# Reading a Helical Binder Against an ABM Domain

Our target is an ABM domain-containing protein from Sordariomycetes; the family takes its name from the antibiotic biosynthesis monooxygenases. The binder is a minibinder of 63 residues. Everything here, structures and outcomes alike, is computed by a prediction model rather than measured, and real binding may differ.

Target sequence: MASETPALSVHVKITVDPTKTDDFLKALRPTYEHVIAEPKNTFFELYRGTTPGVFVIVENWNADSDYMFNVQIKKDYYRPYHAALKDMLLKPVEHEIYSRMPGNEWTSVKQDS

Starting design: GLSDDELYDKGLELIPEIVKEFPPGKFPAKYLSVLTVKDEEELEKLIKEAKKDMKEEKKKQKQ

Structure prediction before any mutation:
Amino acid sequence: MASETPALSVHVKITVDPTKTDDFLKALRPTYEHVIAEPKNTFFELYRGTTPGVFVIVENWNADSDYMFNVQIKKDYYRPYHAALKDMLLKPVEHEIYSRMPGNEWTSVKQDS
Amino acid sequence: GLSDDELYDKGLELIPEIVKEFPPGKFPAKYLSVLTVKDEEELEKLIKEAKKDMKEEKKKQKQ
Repeated sequence: MASETPALSVHVKITVDPTKTDDFLKALRPTYEHVIAEPKNTFFELYRGTTPGVFVIVENWNADSDYMFNVQIKKDYYRPYHAALKDMLLKPVEHEIYSRMPGNEWTSVKQDS
Repeated sequence: GLSDDELYDKGLELIPEIVKEFPPGKFPAKYLSVLTVKDEEELEKLIKEAKKDMKEEKKKQKQ
């Protein structure tokens, strides 16, 4: 029987005041840098929505939900980001969590040159 | 009233309490927004919603 490695995708939709988009990116940058340095983080991409002020983050983790919500979310580097973000939001941050398909069978990522 | 740090710490405490009441993978991810609430009123609203969802989950587990 094959061992199954826990793997999650967290999709985060963020809607900020469009006049604060630069402030949002500045607040996110340090957290982004810490997150991509985490050994369990396997993917992080920020997307700009077609509506001004809307952003989506897709994060993949070699972790289960217990780890994400009892260990990862408690990392101190989120605190200054969340503190800044709460003053920029037009609506609550929206989260969705998915299990990744096993074995990278449905993954294709091209590396920039 | 609560400081921003105390408010944030309360949000951090809430998340594992909700998580342990749901089967793996069924955590209502909307409760992650407790970490970006503006004040105690928003936090209490999410706590009330979370208690309702946990009660519904317990009912499902008893059938």

Let's look at how the starting design sits. Helix 1 of the binder brings a row of acids to a basic patch on the target: binder Asp4 forms a salt bridge with target Lys86, and binder Asp5 and Asp9 both do so with target Arg79. Between them, binder Tyr8 lies on target Arg79 and His82 and hydrogen-bonds to His82. Further along, binder Leu12 rests on target Lys74 and binder Val19 on target Phe69.

The binder's loop adds Phe27, also against target Phe69. Helix 2 then supplies a mostly apolar face: Ala29 meets target His95 and Ile97, Leu32 meets Phe69 and His95, Leu35 meets Ile73 and His82, and Thr36 meets His82 and Leu85. This is our first baseline.

## Trial 1: F27Y + L32A

The first pair of replacements touches the loop and helix 2. In the baseline, binder Phe27 rests on target Phe69, and binder Leu32 covers target Phe69 and His95.

This version ranks worse, so the baseline stays. Tyr27 keeps Phe69 and adds target Ser65, while Ala32 keeps His95 but lets go of Phe69. A likely reason is the shorter alanine side chain, which leaves less apolar surface against the target, though the two replacements aren't separated.

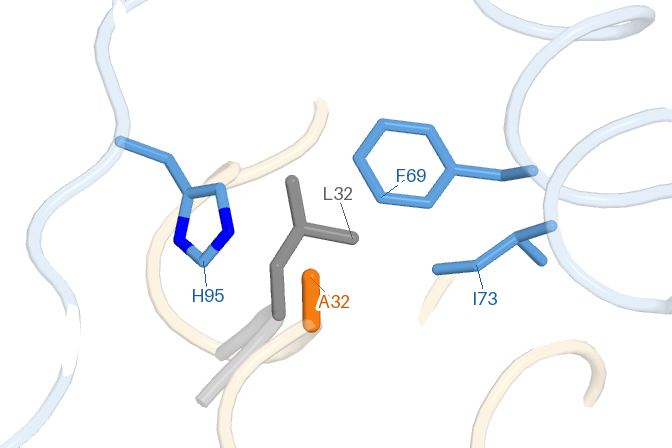
Close-up of L32A, with the old side chain in gray, the new one in orange, and target residues Phe69, Ile73 and His95 in blue. The close-ups each come from a single predicted structure, whose polar contacts are dashed; the description keeps to bonds found in a majority of the models.

## Trial 2: Y8L + L32V

Now one replacement on each helix. Binder Tyr8 lies on target Arg79 and His82 with a hydrogen bond to His82; binder Leu32 again covers target Phe69 and His95.

The pair is predicted to bind more weakly than the baseline, which is kept. Leu8 still reaches Arg79 and His82 but has no hydrogen bond to offer. Val32 holds Phe69 and His95 and adds target Ile73, and binder Asp4 gains target Ala83. The lost hydrogen bond at position 8 may be what costs the design.

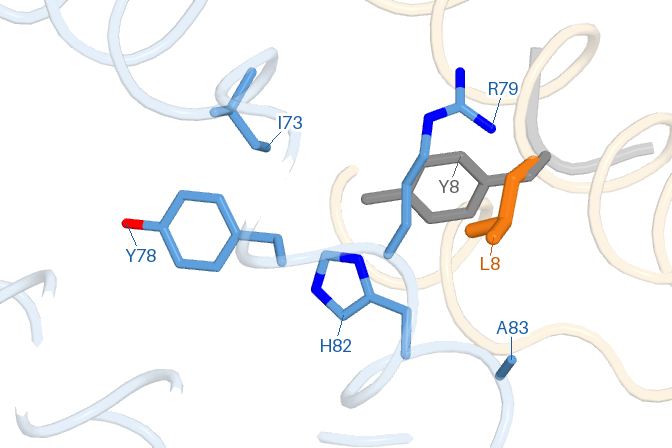
Close-up of Y8L, with target residues Ile73, Tyr78, Arg79, His82 and Ala83.

## Trial 3: Y8D + L35I

Tyr8 on helix 1 comes up again, with its contacts to target Arg79 and His82. Its partner is binder Leu35 on helix 2, which sits against target Ile73 and His82.

In silico, this design underperforms the baseline by a wide margin, and neither replacement is carried forward. Asp8 forms a salt bridge with target Lys86, but binder Asp4 loses its own bridge to that same lysine. Ile35 keeps His82 and drops Ile73, and binder Thr36 loses His82 and Leu85. Small gains by Asp4, Phe27 and Ala29 don't offset this. The new acid probably competes for a charge that is already paired, and it gives up the aromatic ring.

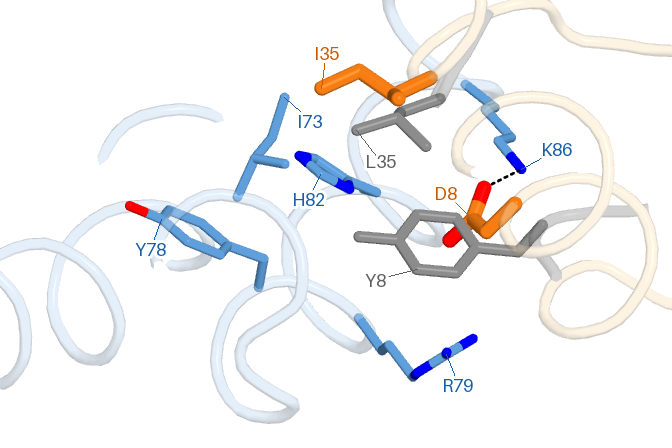
Close-up of Y8D and L35I, with target residues Ile73, Tyr78, Arg79, His82 and Lys86.

## Trial 4: K26P + T36I

Binder Lys26, in the loop, has no steady contact with the target. Binder Thr36, on helix 2, rests on target His82 and Leu85.

The prediction is strongly deleterious, and the baseline stands. Yet the contacts look richer: Ile36 keeps His82 and Leu85 and adds target Lys86 and Val93, Pro26 grazes Ile97, and binder Ser33 gains a hydrogen bond to the backbone of Val93. Nothing in the contacts explains the drop, a useful reminder that more contacts need not mean a better design.

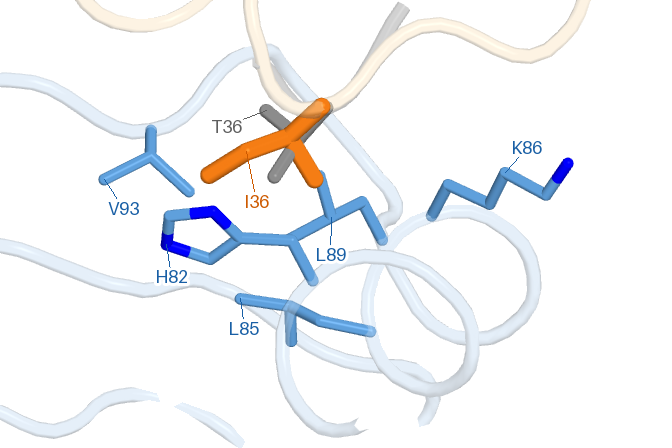
Close-up of T36I, with target residues His82, Leu85, Lys86, Leu89 and Val93.

## Trial 5: D5W + Y8F + D9K + L12E

Four replacements fall along helix 1. Asp5 and Asp9 each form a salt bridge with target Arg79, Tyr8 lies on Arg79 and His82 with its hydrogen bond, and Leu12 rests on target Lys74.

Compared with the baseline, this one is predicted to bind far worse, and it is dropped. The model can't place the binder with confidence, so there are no new contacts to read. One plausible cause is charge: two acids facing Arg79 are gone, and one has become a lysine. The group can't tell us which replacement matters most.

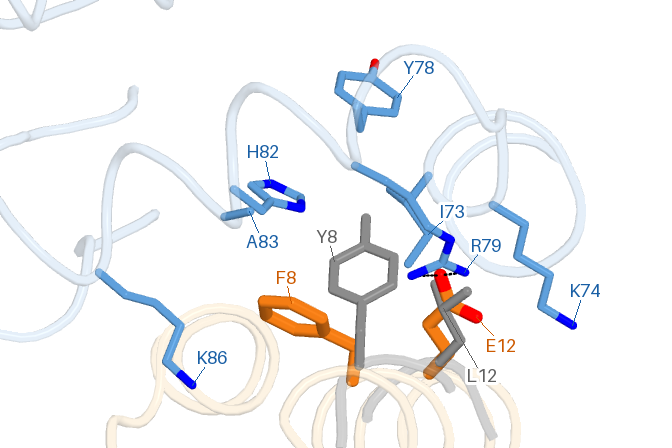
Close-up of Y8F and L12E, with target residues Ile73, Lys74, Tyr78, Arg79, His82, Ala83 and Lys86.

## Trial 6: Y8Q + L35D

Here are the same two positions as in trial 3, with different side chains. Binder Tyr8 serves target Arg79 and His82; binder Leu35 serves target Ile73 and His82.

Again the result ranks far worse, and the baseline is unchanged. The binding arrangement is too uncertain for contacts to be assigned. Aspartate puts a charge where leucine had met the apolar side chain of Ile73, which likely hurts, although Y8Q may contribute too.

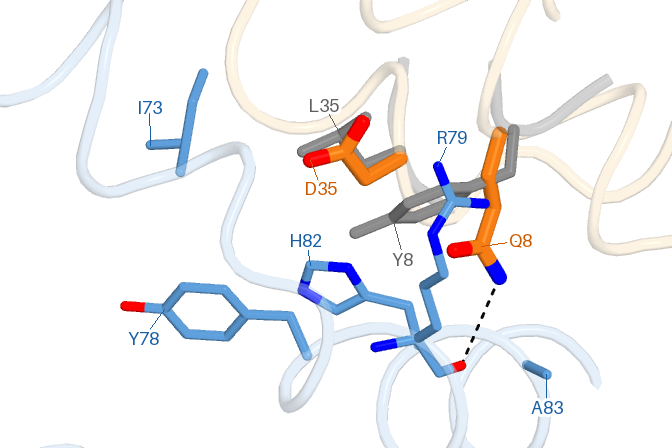
Close-up of Y8Q and L35D, with target residues Ile73, Tyr78, Arg79, His82 and Ala83.

## Trial 7: V37A + Q61K

These replacements sit at the margins. Binder Val37, in the loop after helix 2, has only a slight contact with target Lys86, and binder Gln61, on helix 3, has no steady one.

Even so, the design is predicted to bind worse than the baseline, which we keep. Ala37 has the same slight contact with Lys86, and Lys61 still has none. The contacts offer no explanation.

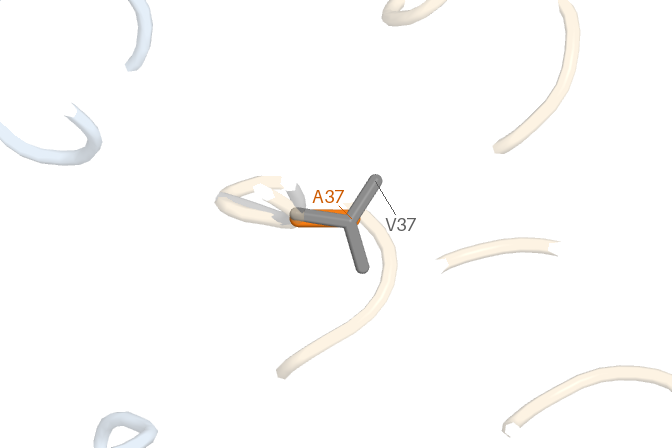
Close-up of V37A, where no target residue is close enough to be drawn.

## Trial 8: Y8F + L12P + A29Y + L35Y

This set spans both helices. Tyr8 touches target Arg79 and His82, Leu12 touches Lys74, Ala29 touches His95 and Ile97, and Leu35 touches Ile73 and His82.

Much weaker binding is predicted, and the baseline carries on without any of the four. No trustworthy placement emerges, so the new contacts are unknown. Proline tends to disrupt a helix when placed within one, so L12P is a reasonable suspect, but only a suspect among four.

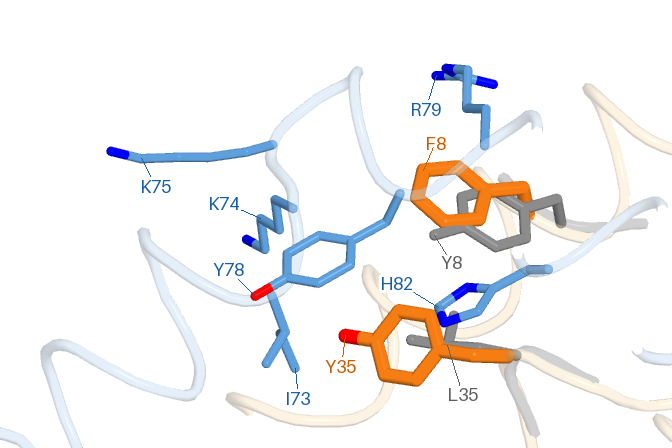
Close-up of Y8F and L35Y, with target residues Ile73, Lys74, Lys75, Tyr78, Arg79 and His82.

## Trial 9: D9E + A29S + L35D + K38E

Binder Asp9 pairs with target Arg79, Ala29 meets His95 and Ile97, and Leu35 meets Ile73 and His82. Lys38, in the loop after helix 2, lies at the edge of target Lys86 and Leu89.

The model marks this combination as strongly deleterious, and the baseline holds. Once more the pose is too unsure to interpret. D9E preserves the charge, so the acid placed at position 35, beside apolar Ile73, seems the likelier problem. The grouping leaves that unproven.

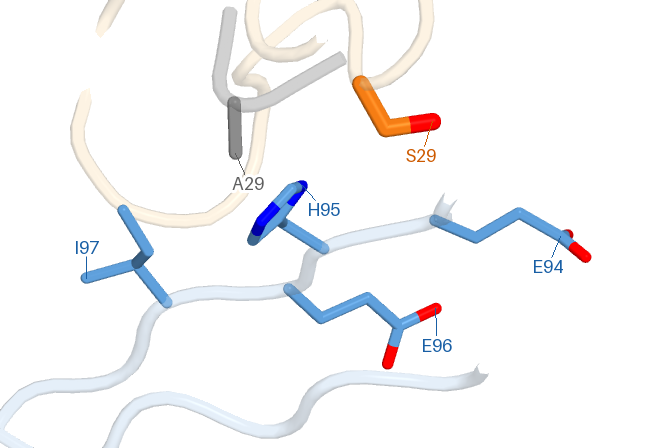
Close-up of A29S, with target residues Glu94, His95, Glu96 and Ile97.

## Trial 10: L32H + K38M

Binder Leu32 returns, covering target Phe69 and His95 from helix 2. With it comes Lys38 in the loop, near target Lys86 and Leu89.

Against the baseline this ranks far worse, so Leu32 and Lys38 remain. His32 touches Phe69, Ile73 and His95 and even hydrogen-bonds to His95, while Met38 rests on Lys86. Binder Thr36 trades Leu85 for Leu89. Histidine's polarity may suit this largely apolar spot less well than leucine, whatever hydrogen bond it gains.

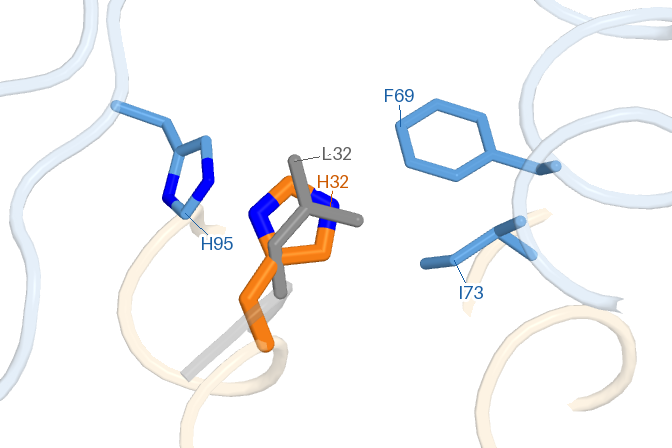
Close-up of L32H, with target residues Phe69, Ile73 and His95.

## Trial 11: Y8V + A29G

Both replacements shorten a side chain. Binder Tyr8 contacts target Arg79 and His82, with a hydrogen bond to the latter; binder Ala29, on helix 2, contacts His95 and Ile97.

A large loss in predicted binding follows, and the baseline stays put. Val8 only grazes Arg79, and Gly29 only grazes His95 and Ile97. Elsewhere, Phe27 gains Ile97, Ser33 gains a hydrogen bond to the backbone of Val93, and Thr36 loses Leu85. Smaller side chains with less to offer are the probable cause, at one position or both.

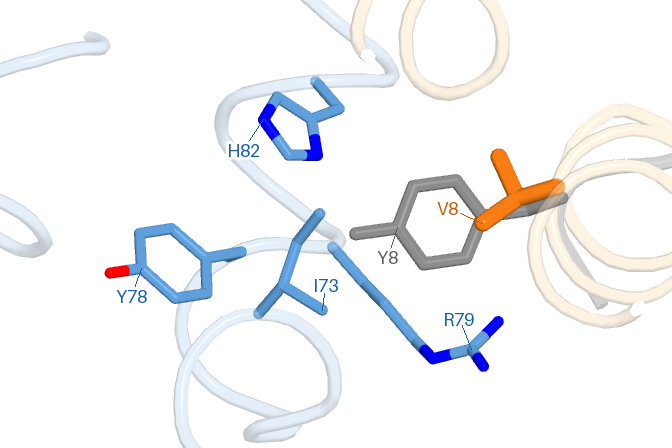
Close-up of Y8V, with target residues Ile73, Tyr78, Arg79 and His82.

## Trial 12: I15L + T36S

Binder Ile15, on helix 1, has a light contact with target Phe69 and Ile73. Binder Thr36, on helix 2, rests on His82 and Leu85.

The pair underperforms in silico, and heavily; the baseline is retained. Leu15 keeps only the light touch on Ile73. Ser36 leaves His82 and Leu85 for Val93, where it also hydrogen-bonds to the backbone. Ser33 makes a similar bond, and Ala29 gains Glu96. Losing threonine's methyl group may weaken the apolar contact at position 36.

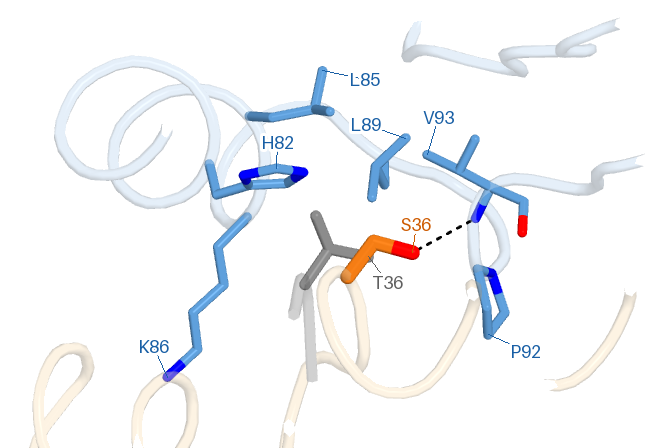
Close-up of T36S, with target residues His82, Leu85, Lys86, Leu89, Pro92 and Val93.

## Trial 13: Y8Q + V19Y + L35S + V37Q

Tyr8 and Leu35 keep their familiar partners: target Arg79 and His82 for the first, Ile73 and His82 for the second. Binder Val19, on helix 1, rests on target Phe69, and Val37 has its slight contact with Lys86.

This group is predicted to bind much more weakly, and the baseline survives intact. Gln8 holds Arg79, with a hydrogen bond to its backbone, but loses His82. Ser35 hydrogen-bonds to His82 and loses Ile73. Tyr19 spreads over Ser65, Asp66 and Phe69, and Gln37 changes little. The small, polar serine is probably a poor stand-in for leucine, though four replacements moved together.

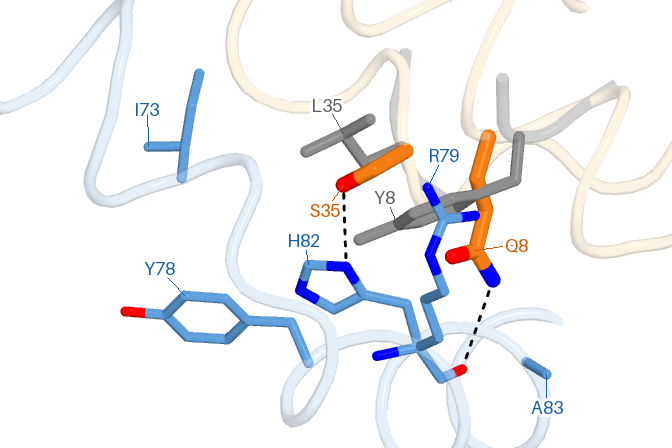
Close-up of Y8Q and L35S, with target residues Ile73, Tyr78, Arg79, His82 and Ala83.

## Trial 14: A29W + S33N

Both replacements are on helix 2. Binder Ala29 rests on target His95 and Ile97, and binder Ser33 lightly meets Pro92, Val93 and His95.

This design ranks better and becomes the new baseline, carrying Trp29 and Asn33. Trp29 covers target Leu8, Val10, Ser65, Met68, Phe69, His95 and Ile97, and Asn33 hydrogen-bonds to the backbone of Val93. Thr36 loses Leu85. The large apolar surface of tryptophan probably helps, but the pair shares the credit.

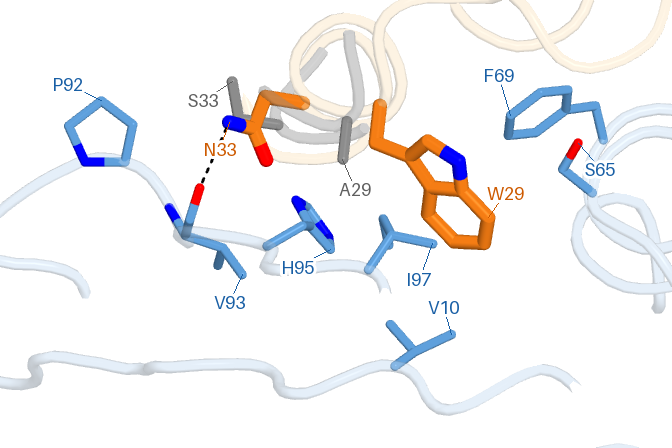
Close-up of A29W and S33N, with target residues Val10, Ser65, Phe69, Pro92, Val93, His95 and Ile97.

## Trial 15: L7I + P16S + W29L + K55E

Position 29 changes again, from the tryptophan whose broad contacts we have just seen. Binder Leu7 and Pro16 on helix 1, and Lys55 on helix 3, have no steady contact with the target.

The four together outperform the baseline in silico, and all are carried forward, alongside Asn33. Leu29 covers less than tryptophan did, but holds Phe69, His95 and Ile97 and adds Glu96. Ser16 hydrogen-bonds to target Lys74, the backbone of binder Gly25 hydrogen-bonds to Ser65, Asn33 now rests on Pro92, and Thr36 reaches Lys86. These added polar contacts may contribute; no single replacement can claim the gain.

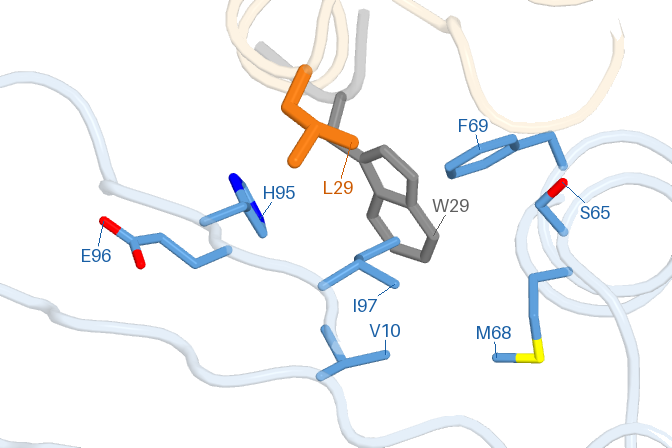
Close-up of W29L, with target residues Val10, Ser65, Met68, Phe69, His95, Glu96 and Ile97.

## Trial 16: D5G + L29F + L32A + T36H

Asp5 bridges to target Arg79. On helix 2, Leu29 lies on Phe69, His95, Glu96 and Ile97, Leu32 on Phe69 and His95, and Thr36 on His82, Leu85 and Lys86.

The combination is predicted to bind worse, so the baseline from trial 15 remains. Gly5 only brushes Arg79, and Ala32 has only faint contacts. Phe29 keeps most of leucine's partners, and His36 adds Leu89, Val93 and a hydrogen bond to His82. Elsewhere, Tyr8 loses its hydrogen bond to His82. Removing the charge at position 5 is one likely cost among several.

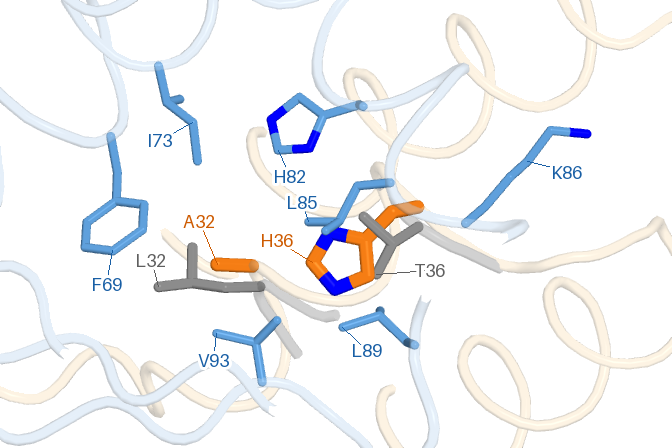
Close-up of T36H and L32A, with target residues Phe69, Ile73, His82, Leu85, Lys86, Leu89 and Val93.

## The design we end with

The best design overall is the one from trial 15. Relative to the start it carries L7I + P16S + A29L + S33N + K55E, and it ranks far better in the predictions.

Final design: GLSDDEIYDKGLELISEIVKEFPPGKFPLKYLNVLTVKDEEELEKLIKEAKKDMEEEKKKQKQ

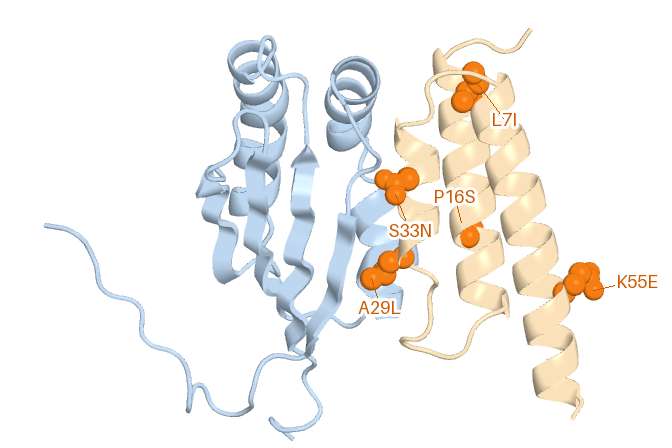
The whole final complex, with the target in pale blue, the binder in pale orange, and the side chains that differ from the start as orange spheres.

## What this target wants from a binder

The predictions favor an acidic edge on helix 1. Asp4, Asp5 and Asp9 answer target Lys86 and Arg79, and the trials that removed the charge at 5 or 9 lose, always in company with other replacements. Between these acids, Tyr8 looks hard to replace: leucine, aspartate, phenylalanine, glutamine and valine all appear in losing designs, though never alone. An aromatic ring that can also hydrogen-bond fits that record.

On helix 2, the predictions favor leucine at 32 and 35, facing Phe69, Ile73, His82 and His95. Shorter, polar or acidic side chains there are best avoided, as is a proline within helix 1. Position 29 favors a sizeable apolar side chain: tryptophan and then leucine appear in the improving designs, while glycine and serine appear in losing ones. Tyrosine and phenylalanine also lose there, but in crowded groups that settle little.

Asn33 is worth keeping for its link to the backbone of Val93, but such a bond isn't enough by itself, since Ser33 makes one in several losing designs. Thr36 is best left alone: isoleucine, serine and histidine all lose in combination, even with new contacts. That may be the broadest lesson here: judge a replacement by the whole interface it leaves behind, not by the contacts it adds.